The starting design was a helical minibinder of 64 residues, set against a STAS/SEC14 domain-containing protein from Flavobacteriaceae.

Target sequence: MGKVLTYPFGKITIYDNYLIAVMNEGVTILPELNDVLENISNDYFSGKNFVYITHRLNSYAVDPNIYFRTSKIENLVGFAVVSGKKIVIDNTDLESVFLSKPFKTYNNLDEAIKWANDLCES

Starting binder sequence: MTEEEFIAVLDRLKEARLQSPEPATEEERRELKQLTREYPKENGPASSRVVRLLKQVFSLFFNN

Here is the predicted structure of the unmutated complex.
């Protein structure tokens, strides 16, 4: 059972090797979110690697410029997008170009969690 | 390459895809990704105009 952090843009649940973000319907994810992510890295993942998993249950927009600072978070070792909606998955080709970390897409959360645990065991 | 030059390249790619009856090839997709990866190294974060155009161009190359 993970610790739930609630924000105006969505909810982030913290686990041992990964977090799961669910963004709210209709938000635009801007580069300033990296302030929150850096705090989470320091507060919950100090001294260990973690994977960011976004579970795209809602429709929202992403400013791909967010990924410049995200790429510089040293202990963030992977980024996974989970969605059953083809439209949400279609946006990931552009996003993946801006992120300089391993970037994967999955149709279910369990596959993303397995990948995250595998990355952090190495 | 400047922002204006990049926008001009993206506009030409957009127009070419709109005129083409065939899907983009894997080579064309790779070239677009490489071009897009190189732009922010010289220029930093993309302006909202560039981001909007990139989203349009990527949709045409990957979602047709």
């Amino acid at each position: 059972m993970g610790k739930v952090l609630t924000y105006p843009f969505g909810k982030i649940t913290i686990y041992d090797n990964y977090l799961i973000a669910v963004m709210n319907e209709g938000v635009t994810i801007l580069p300033e979110l990296n302030d929150v992510l850096e705090n989470i890295s320091n507060d919950y993942f100090s001294g260990k690697n973690f994977v960011y998993i976004t579970h795209r249950l809602n429709s929202y927009a992403v400013d791909p410029n967010i990924y410049f600072r995200t790429s510089k978070i040293e202990n963030l070792v992977g980024f996974a997008v989970v969605s059953g909606k083809k439209i949400v998955i279609d946006n990931t080709d552009l996003e993946s170009v801006f992120l300089s970390k391993p970037f994967k897409t999955y149709n279910n959360l369990d596959e993303a969690i397995k990948w995250a645990n595998d990355l952090c065991e190495s | 390459m400047t922002e204006e030059e990049f926008i001009a390249v993206l506009d030409r790619l957009k127009e070419a895809r709109l005129q083409s009856p065939e899907p983009a090839t894997e080579e064309e997709r790779r070239e677009l990704k490489q071009l897009t990866r190189e732009y922010p190294k010289e220029n930093g974060p993309a302006s909202s105009r560039v981001v909007r155009l990139l989203k349009q161009v990527f949709s045409l190359f990957f979602n047709n």

All structures and binding effects described here were computed rather than measured, so any of them may be mistaken. Target residues are always identified as such, and all other residues belong to the binder.

The binder met a largely helical surface with its second and third helices and the loop between them. From helix 2, K33, T36 and R37 gathered around target V97, K33 formed a salt bridge with target D93, and P40 rested on target F68. In the loop, P45 lay against target N65 and F68, and the backbone of A46 hydrogen-bonded to target N65. From helix 3, V51 touched target P64, L54 met target L94 and F98, and K55 hydrogen-bonded to the backbone of target V62. Further along, F58 covered target D93, L94 and V97, while F62 leaned on target D93.

The first variant, K33→H/N63→S, was expected to reduce affinity sharply. It could not be placed reliably on the target, so its new contacts were unknown. Histidine is shorter than lysine and mostly neutral, which makes it a poor replacement in a salt bridge with target D93. That loss was a plausible cause, since N63, near the end of the chain, had made no lasting contact, but neither substitution was tested alone.

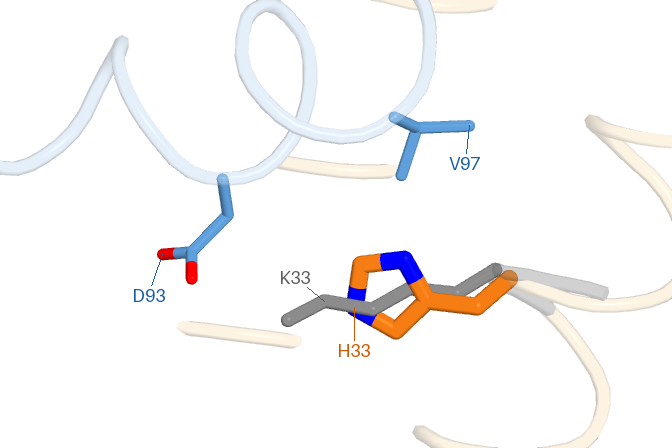
K33→H overlaid on the parent's pose near target D93 and V97, with the old side chain in gray, the new one in orange and target residues in blue. Dashes in these pictures mark polar contacts in a single prediction; the discussion ignores those that don't recur across predictions.

For K33→G/T36→E/R37→K/G44→L, the prediction was a large reduction in affinity. No dependable binding mode emerged. The substitutions altered all three helix 2 residues around target V97 and added bulk at loop position 44, which had only grazed target F68. Glycine could not supply the salt bridge and tends to destabilize helices, while the new glutamate may have been unwelcome beside a nonpolar valine.

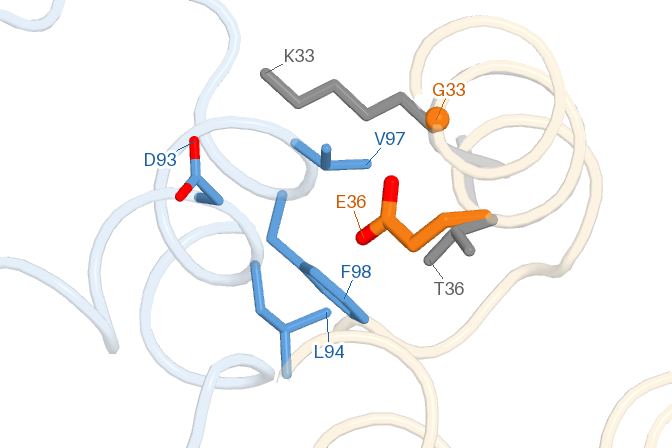
T36→E and K33→G on the parent's pose, with target D93, L94, V97 and F98.

K33→V/R37→I/L54→V/K55→W was expected to bind far more weakly than the starting design. Its position on the target remained uncertain. Three positive side chains became hydrophobic, removing the groups that had bonded to target D93 and V62, and the shorter valine at 54 would have had less reach toward target L94 and F98. Extra hydrophobic surface is generally useful only where it fits the partner.

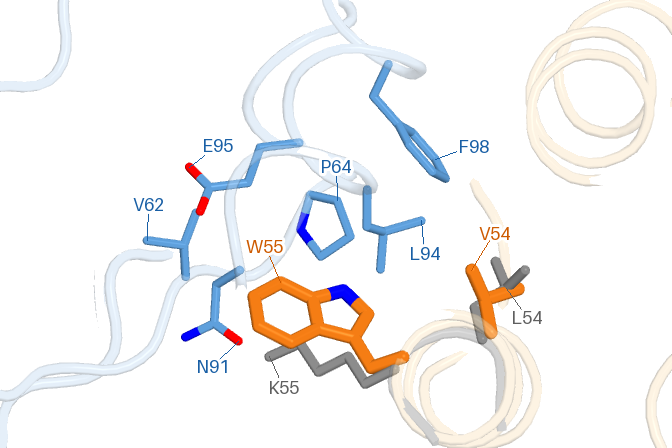
K55→W and L54→V superimposed on the parent's pose, beside target V62, P64, N91, L94, E95 and F98.

In helix 3, F58→Y/F62→N brought a steep fall in expected affinity. The two phenylalanines had together covered target D93, L94 and V97, and no trustworthy arrangement was found for their replacements. Tyrosine adds a hydroxyl that is costly to bury without a partner, and asparagine gives up the broad face of a ring. Either could have disturbed this end of the interface.

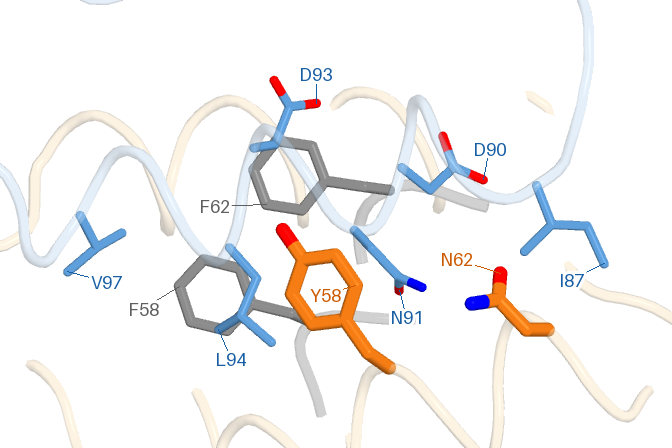
F58→Y and F62→N with target I87, D90, N91, D93, L94 and V97.

The variant K33→V/T36→L/V51→N/N63→H was predicted to reduce affinity greatly. The complex was too uncertain for contacts to be read. Valine at 33 could not pair with target D93, and asparagine at 51 put a polar amide where valine had met the nonpolar ring of target P64. Both were plausible costs, although they could not be separated from the other substitutions.

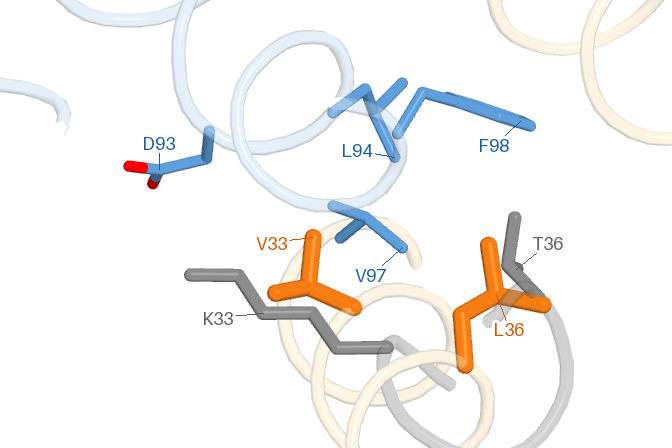
K33→V and T36→L near target D93, L94, V97 and F98.

E31→D/A46→V/R52→K/K55→H was expected to enhance affinity, and it replaced the starting design as the parent sequence, the one on which further variants were built. V46 kept the backbone hydrogen bond to target N65, and its larger side chain now reached target F98. At 55, the bond to the backbone of target V62 gave way to histidine packing against target N91 and L94. Positions 31 and 52 had no persistent contact before or after. The added packing at 46 and 55 was therefore the likeliest explanation, though all four substitutions arrived, and were carried forward, together.

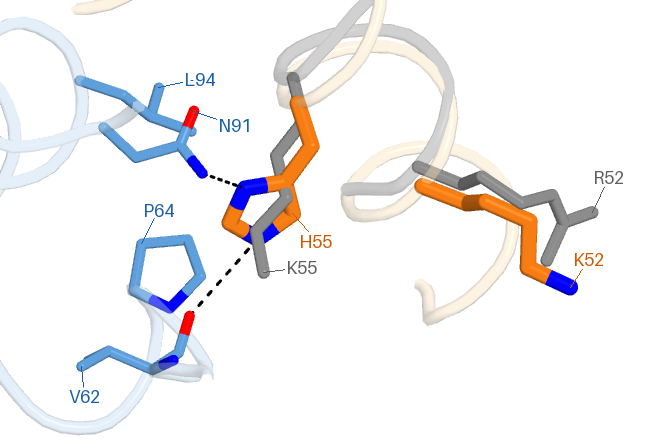
K55→H and R52→K, shown with target V62, P64, N91 and L94.

Against this parent sequence, G44→F/V46→G/V51→Q/H55→Y was expected to reduce affinity markedly. It had no well-defined placement. Glycine removed the side chain that had met target F98, glutamine brought a longer, polar group to the site facing target P64, and large rings appeared at 44 and 55. Lost packing and crowding could both have contributed.

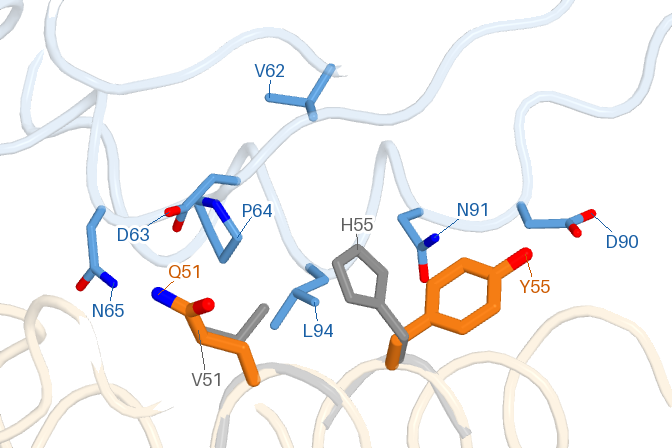
H55→Y and V51→Q on the parent's pose, among target V62, D63, P64, N65, D90, N91 and L94.

Within the loop, G44→W/V46→E gave a much lower predicted affinity. No reliable contacts could be assigned. Glutamate placed a charge where valine had lain against the ring of target F98, probably a poor match. G44 had no regular contact in the parent sequence, but glycine permits backbone angles that other residues disfavor, so tryptophan may also have reshaped the loop.

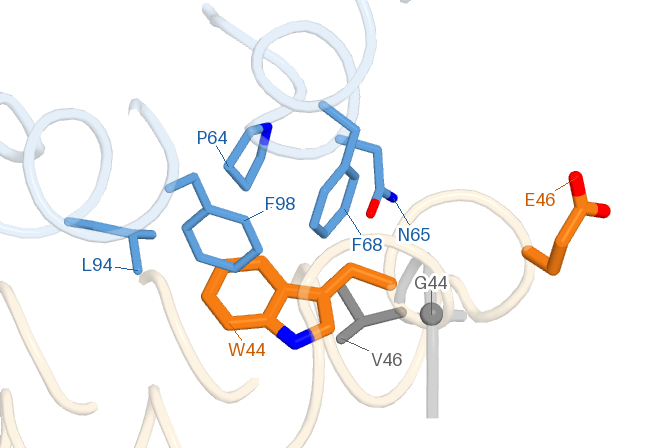
V46→E and G44→W overlaid on the parent's pose, with target P64, N65, F68, L94 and F98.

E27→Q/S59→G left expected affinity essentially unchanged, and the parent sequence was retained. Neither position 27 in helix 2 nor position 59 in helix 3 engaged the target consistently, with the old residue or the new, which fitted the neutral result.

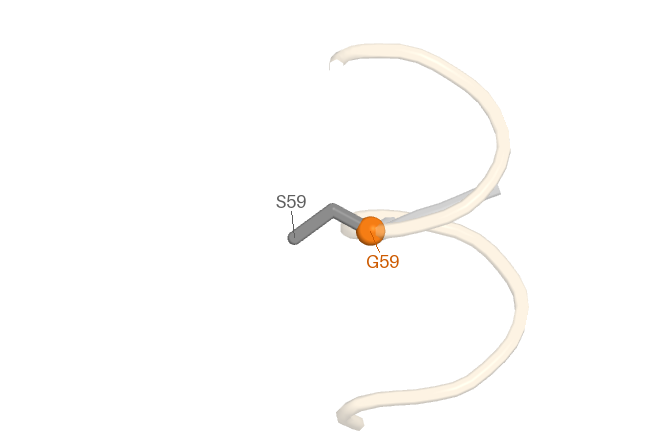
S59→G, with no target residue near enough to be drawn.

E27→Q/P40→L was expected to enhance affinity greatly and became the parent sequence. Proline at 40 had touched only target F68, whereas leucine spanned target F68, V97 and F98. Elsewhere, N63 gained a hydrogen bond to target N91, while contacts of T36 with target F98 and of H55 with target N91 were lost. Q27 still had no regular partner, and the same substitution had appeared in the preceding neutral variant, which pointed to L40 as the probable source of the gain. Leucine's branched, nonpolar tip suits a patch of two rings and a valine, and it is also more comfortable in a helix than proline.

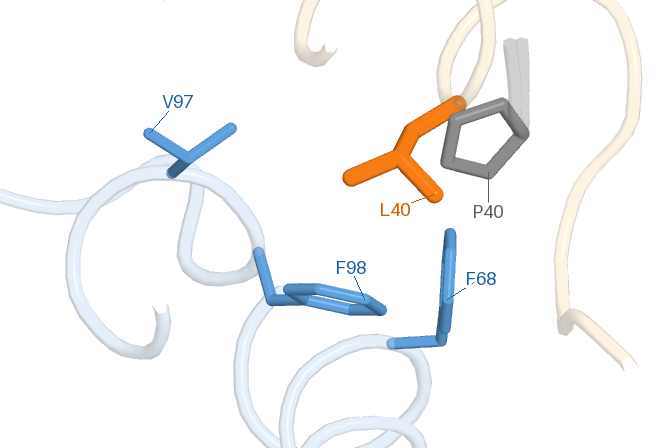
P40→L beside target F68, V97 and F98.

With K33→R/L40→M/G44→S/L54→Y, expected affinity dropped far below that of the new parent sequence. The variant lacked a convincing bound structure. Arginine preserved the charge facing target D93 and methionine remained nonpolar, but both changed shape, and tyrosine needed more room against target L94 and F98. Which substitution mattered was unresolved.

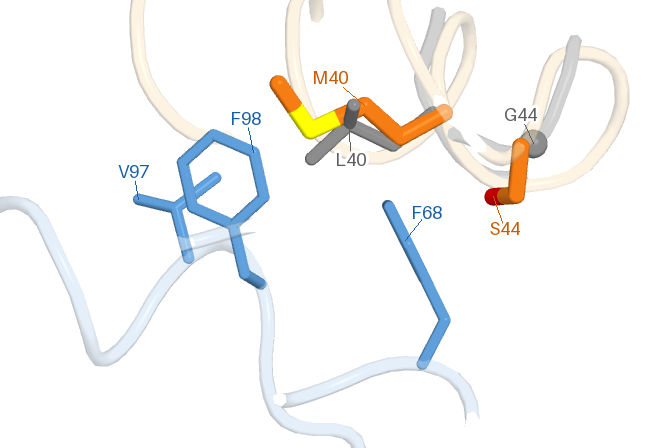
L40→M and G44→S with target F68, V97 and F98.

R37→M/L40→M/G44→N/V46→I was predicted to reduce affinity severely. Yet M40 met the same three target residues as leucine, and I46 kept its predecessor's interactions while adding target F68. M37 and N44 turned glancing contacts with target V97 and F68, respectively, into fuller ones, although P45 lost its hold on target F68. The contacts did not explain so large a decline. Strain in the loop was one possibility, and touching more of the target need not mean fitting it better.

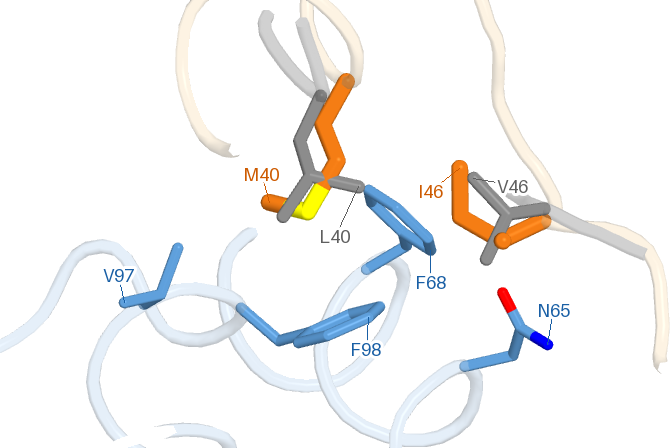
L40→M and V46→I near target N65, F68, V97 and F98.

The pair L40→I/G44→I was expected to reduce affinity. Isoleucine at 40 retained target F98 but no longer reached target F68 or V97. I44 settled against target F68 and F98, while P45 lost contact with target F68. Isoleucine has the same atoms as leucine but branches nearer the backbone, so it may have been unable to span the patch, and the new packing at 44 apparently did not compensate.

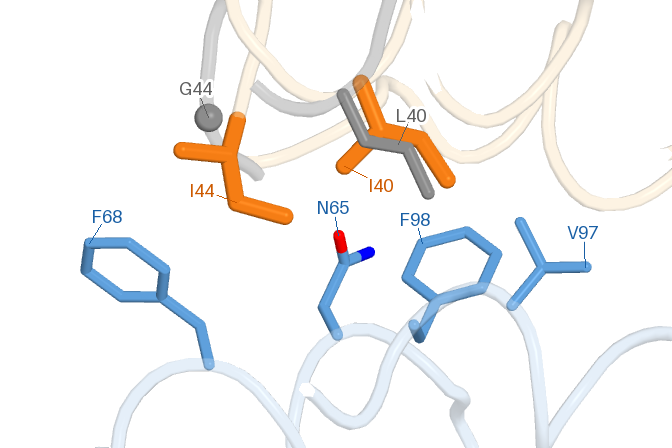
L40→I and G44→I alongside target N65, F68, V97 and F98.

For R37→E/P45→A/L54→F/F62→L, a heavy loss of affinity was expected. How it would sit on the target was unclear. The substitutions reversed a charge near target V97, removed the rigid proline lying on target N65 and F68, enlarged the residue facing target L94 and F98, and took away the ring beside target D93. No single one could be blamed.

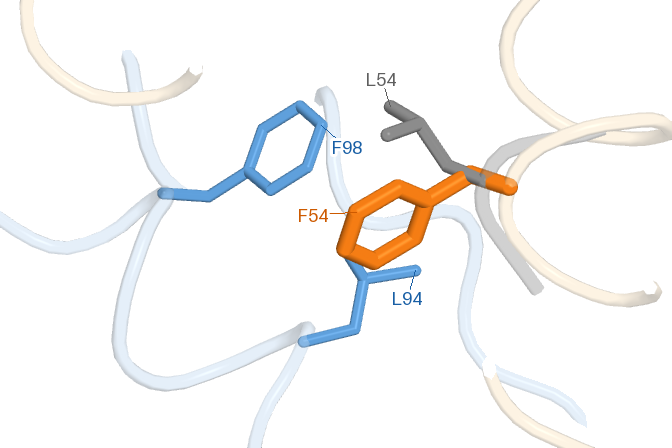
L54→F superimposed on the parent's pose, next to target L94 and F98.

L40→V/L54→Y/F58→L/F62→P was expected to reduce affinity by a wide margin. V40 reached only target F98, L58 kept target D93 and L94 but lost target V97, and P62 no longer held against target D93. The hydrogen bond from N63 to target N91 also disappeared, perhaps because proline disturbed the end of helix 3. Y54 added a contact with target V97, and R29 formed a salt bridge with target D93, but the thinner coverage at 40, 58 and 62 seemed to outweigh these additions.

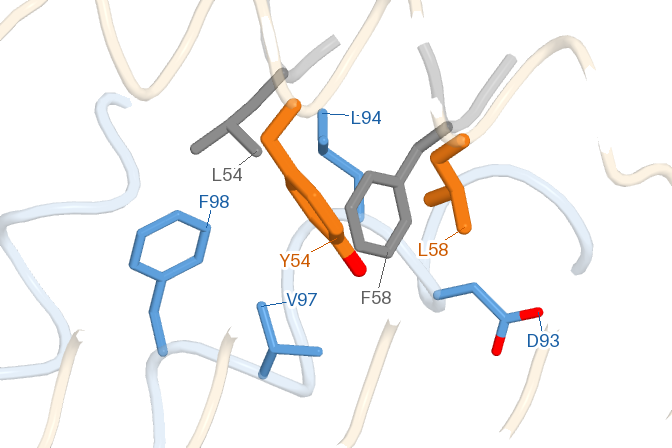
L54→Y and F58→L with target D93, L94, V97 and F98.

P45→I/H55→L made little difference to predicted affinity and was not carried forward. Isoleucine covered target N65 and F68 as proline had, and leucine at 55 kept target L94 while adding target N91. N63 moved its hydrogen bond from target N91 to the backbone of target D90. Both positions appeared to accept another side chain that preserved the packing.

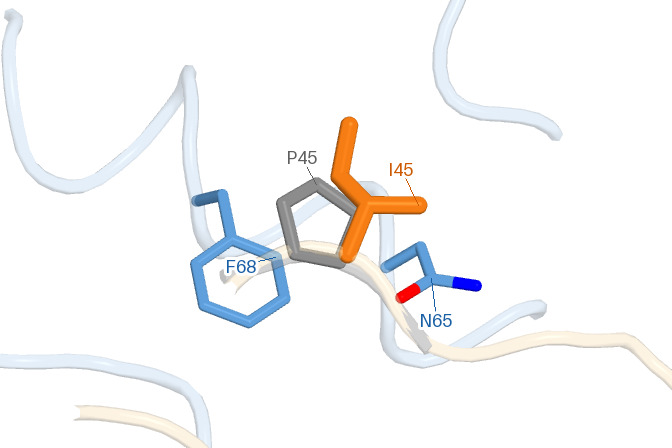
P45→I beside target N65 and F68.

The best design overall carried E27→Q/E31→D/P40→L/A46→V/R52→K/K55→H. Its interface was modelled with confidence, and it was expected to bind far more tightly than the starting design.

Final binder sequence: MTEEEFIAVLDRLKEARLQSPEPATEQERRDLKQLTREYLKENGPVSSRVVKLLHQVFSLFFNN

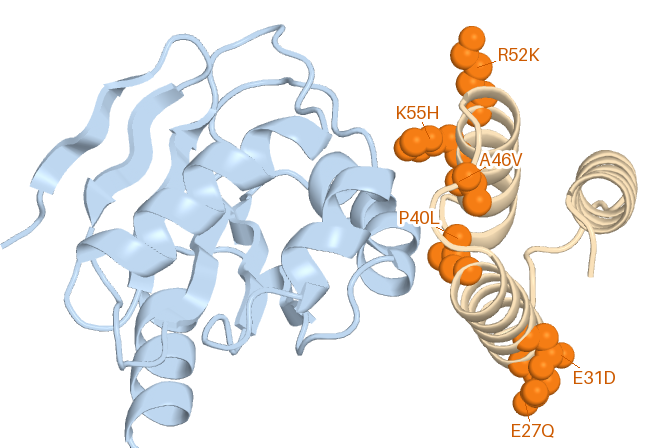
The whole final complex, with the target in pale blue, the binder in pale orange and the side chains that differ from the start as orange spheres.

Taken together, the predictions favored closely fitted nonpolar side chains over target F68, L94, V97 and F98. The strongest case was leucine at 40, where variants with methionine, isoleucine or valine all fared worse, though always alongside other substitutions. Valines at 46 and 51, leucine at 54 and phenylalanines at 58 and 62 completed the favored surface, with T36 beside target V97. Around it lay the salt bridge from K33 to target D93 and the hydrogen bonds from the V46 backbone to target N65 and from N63 to target N91. There was some latitude for proline or isoleucine at 45 and histidine or leucine at 55. The predictions disfavored combinations that replaced K33 or G44, put polar residues at 46 or 51, resized L54, or gave up the phenylalanines at 58 and 62.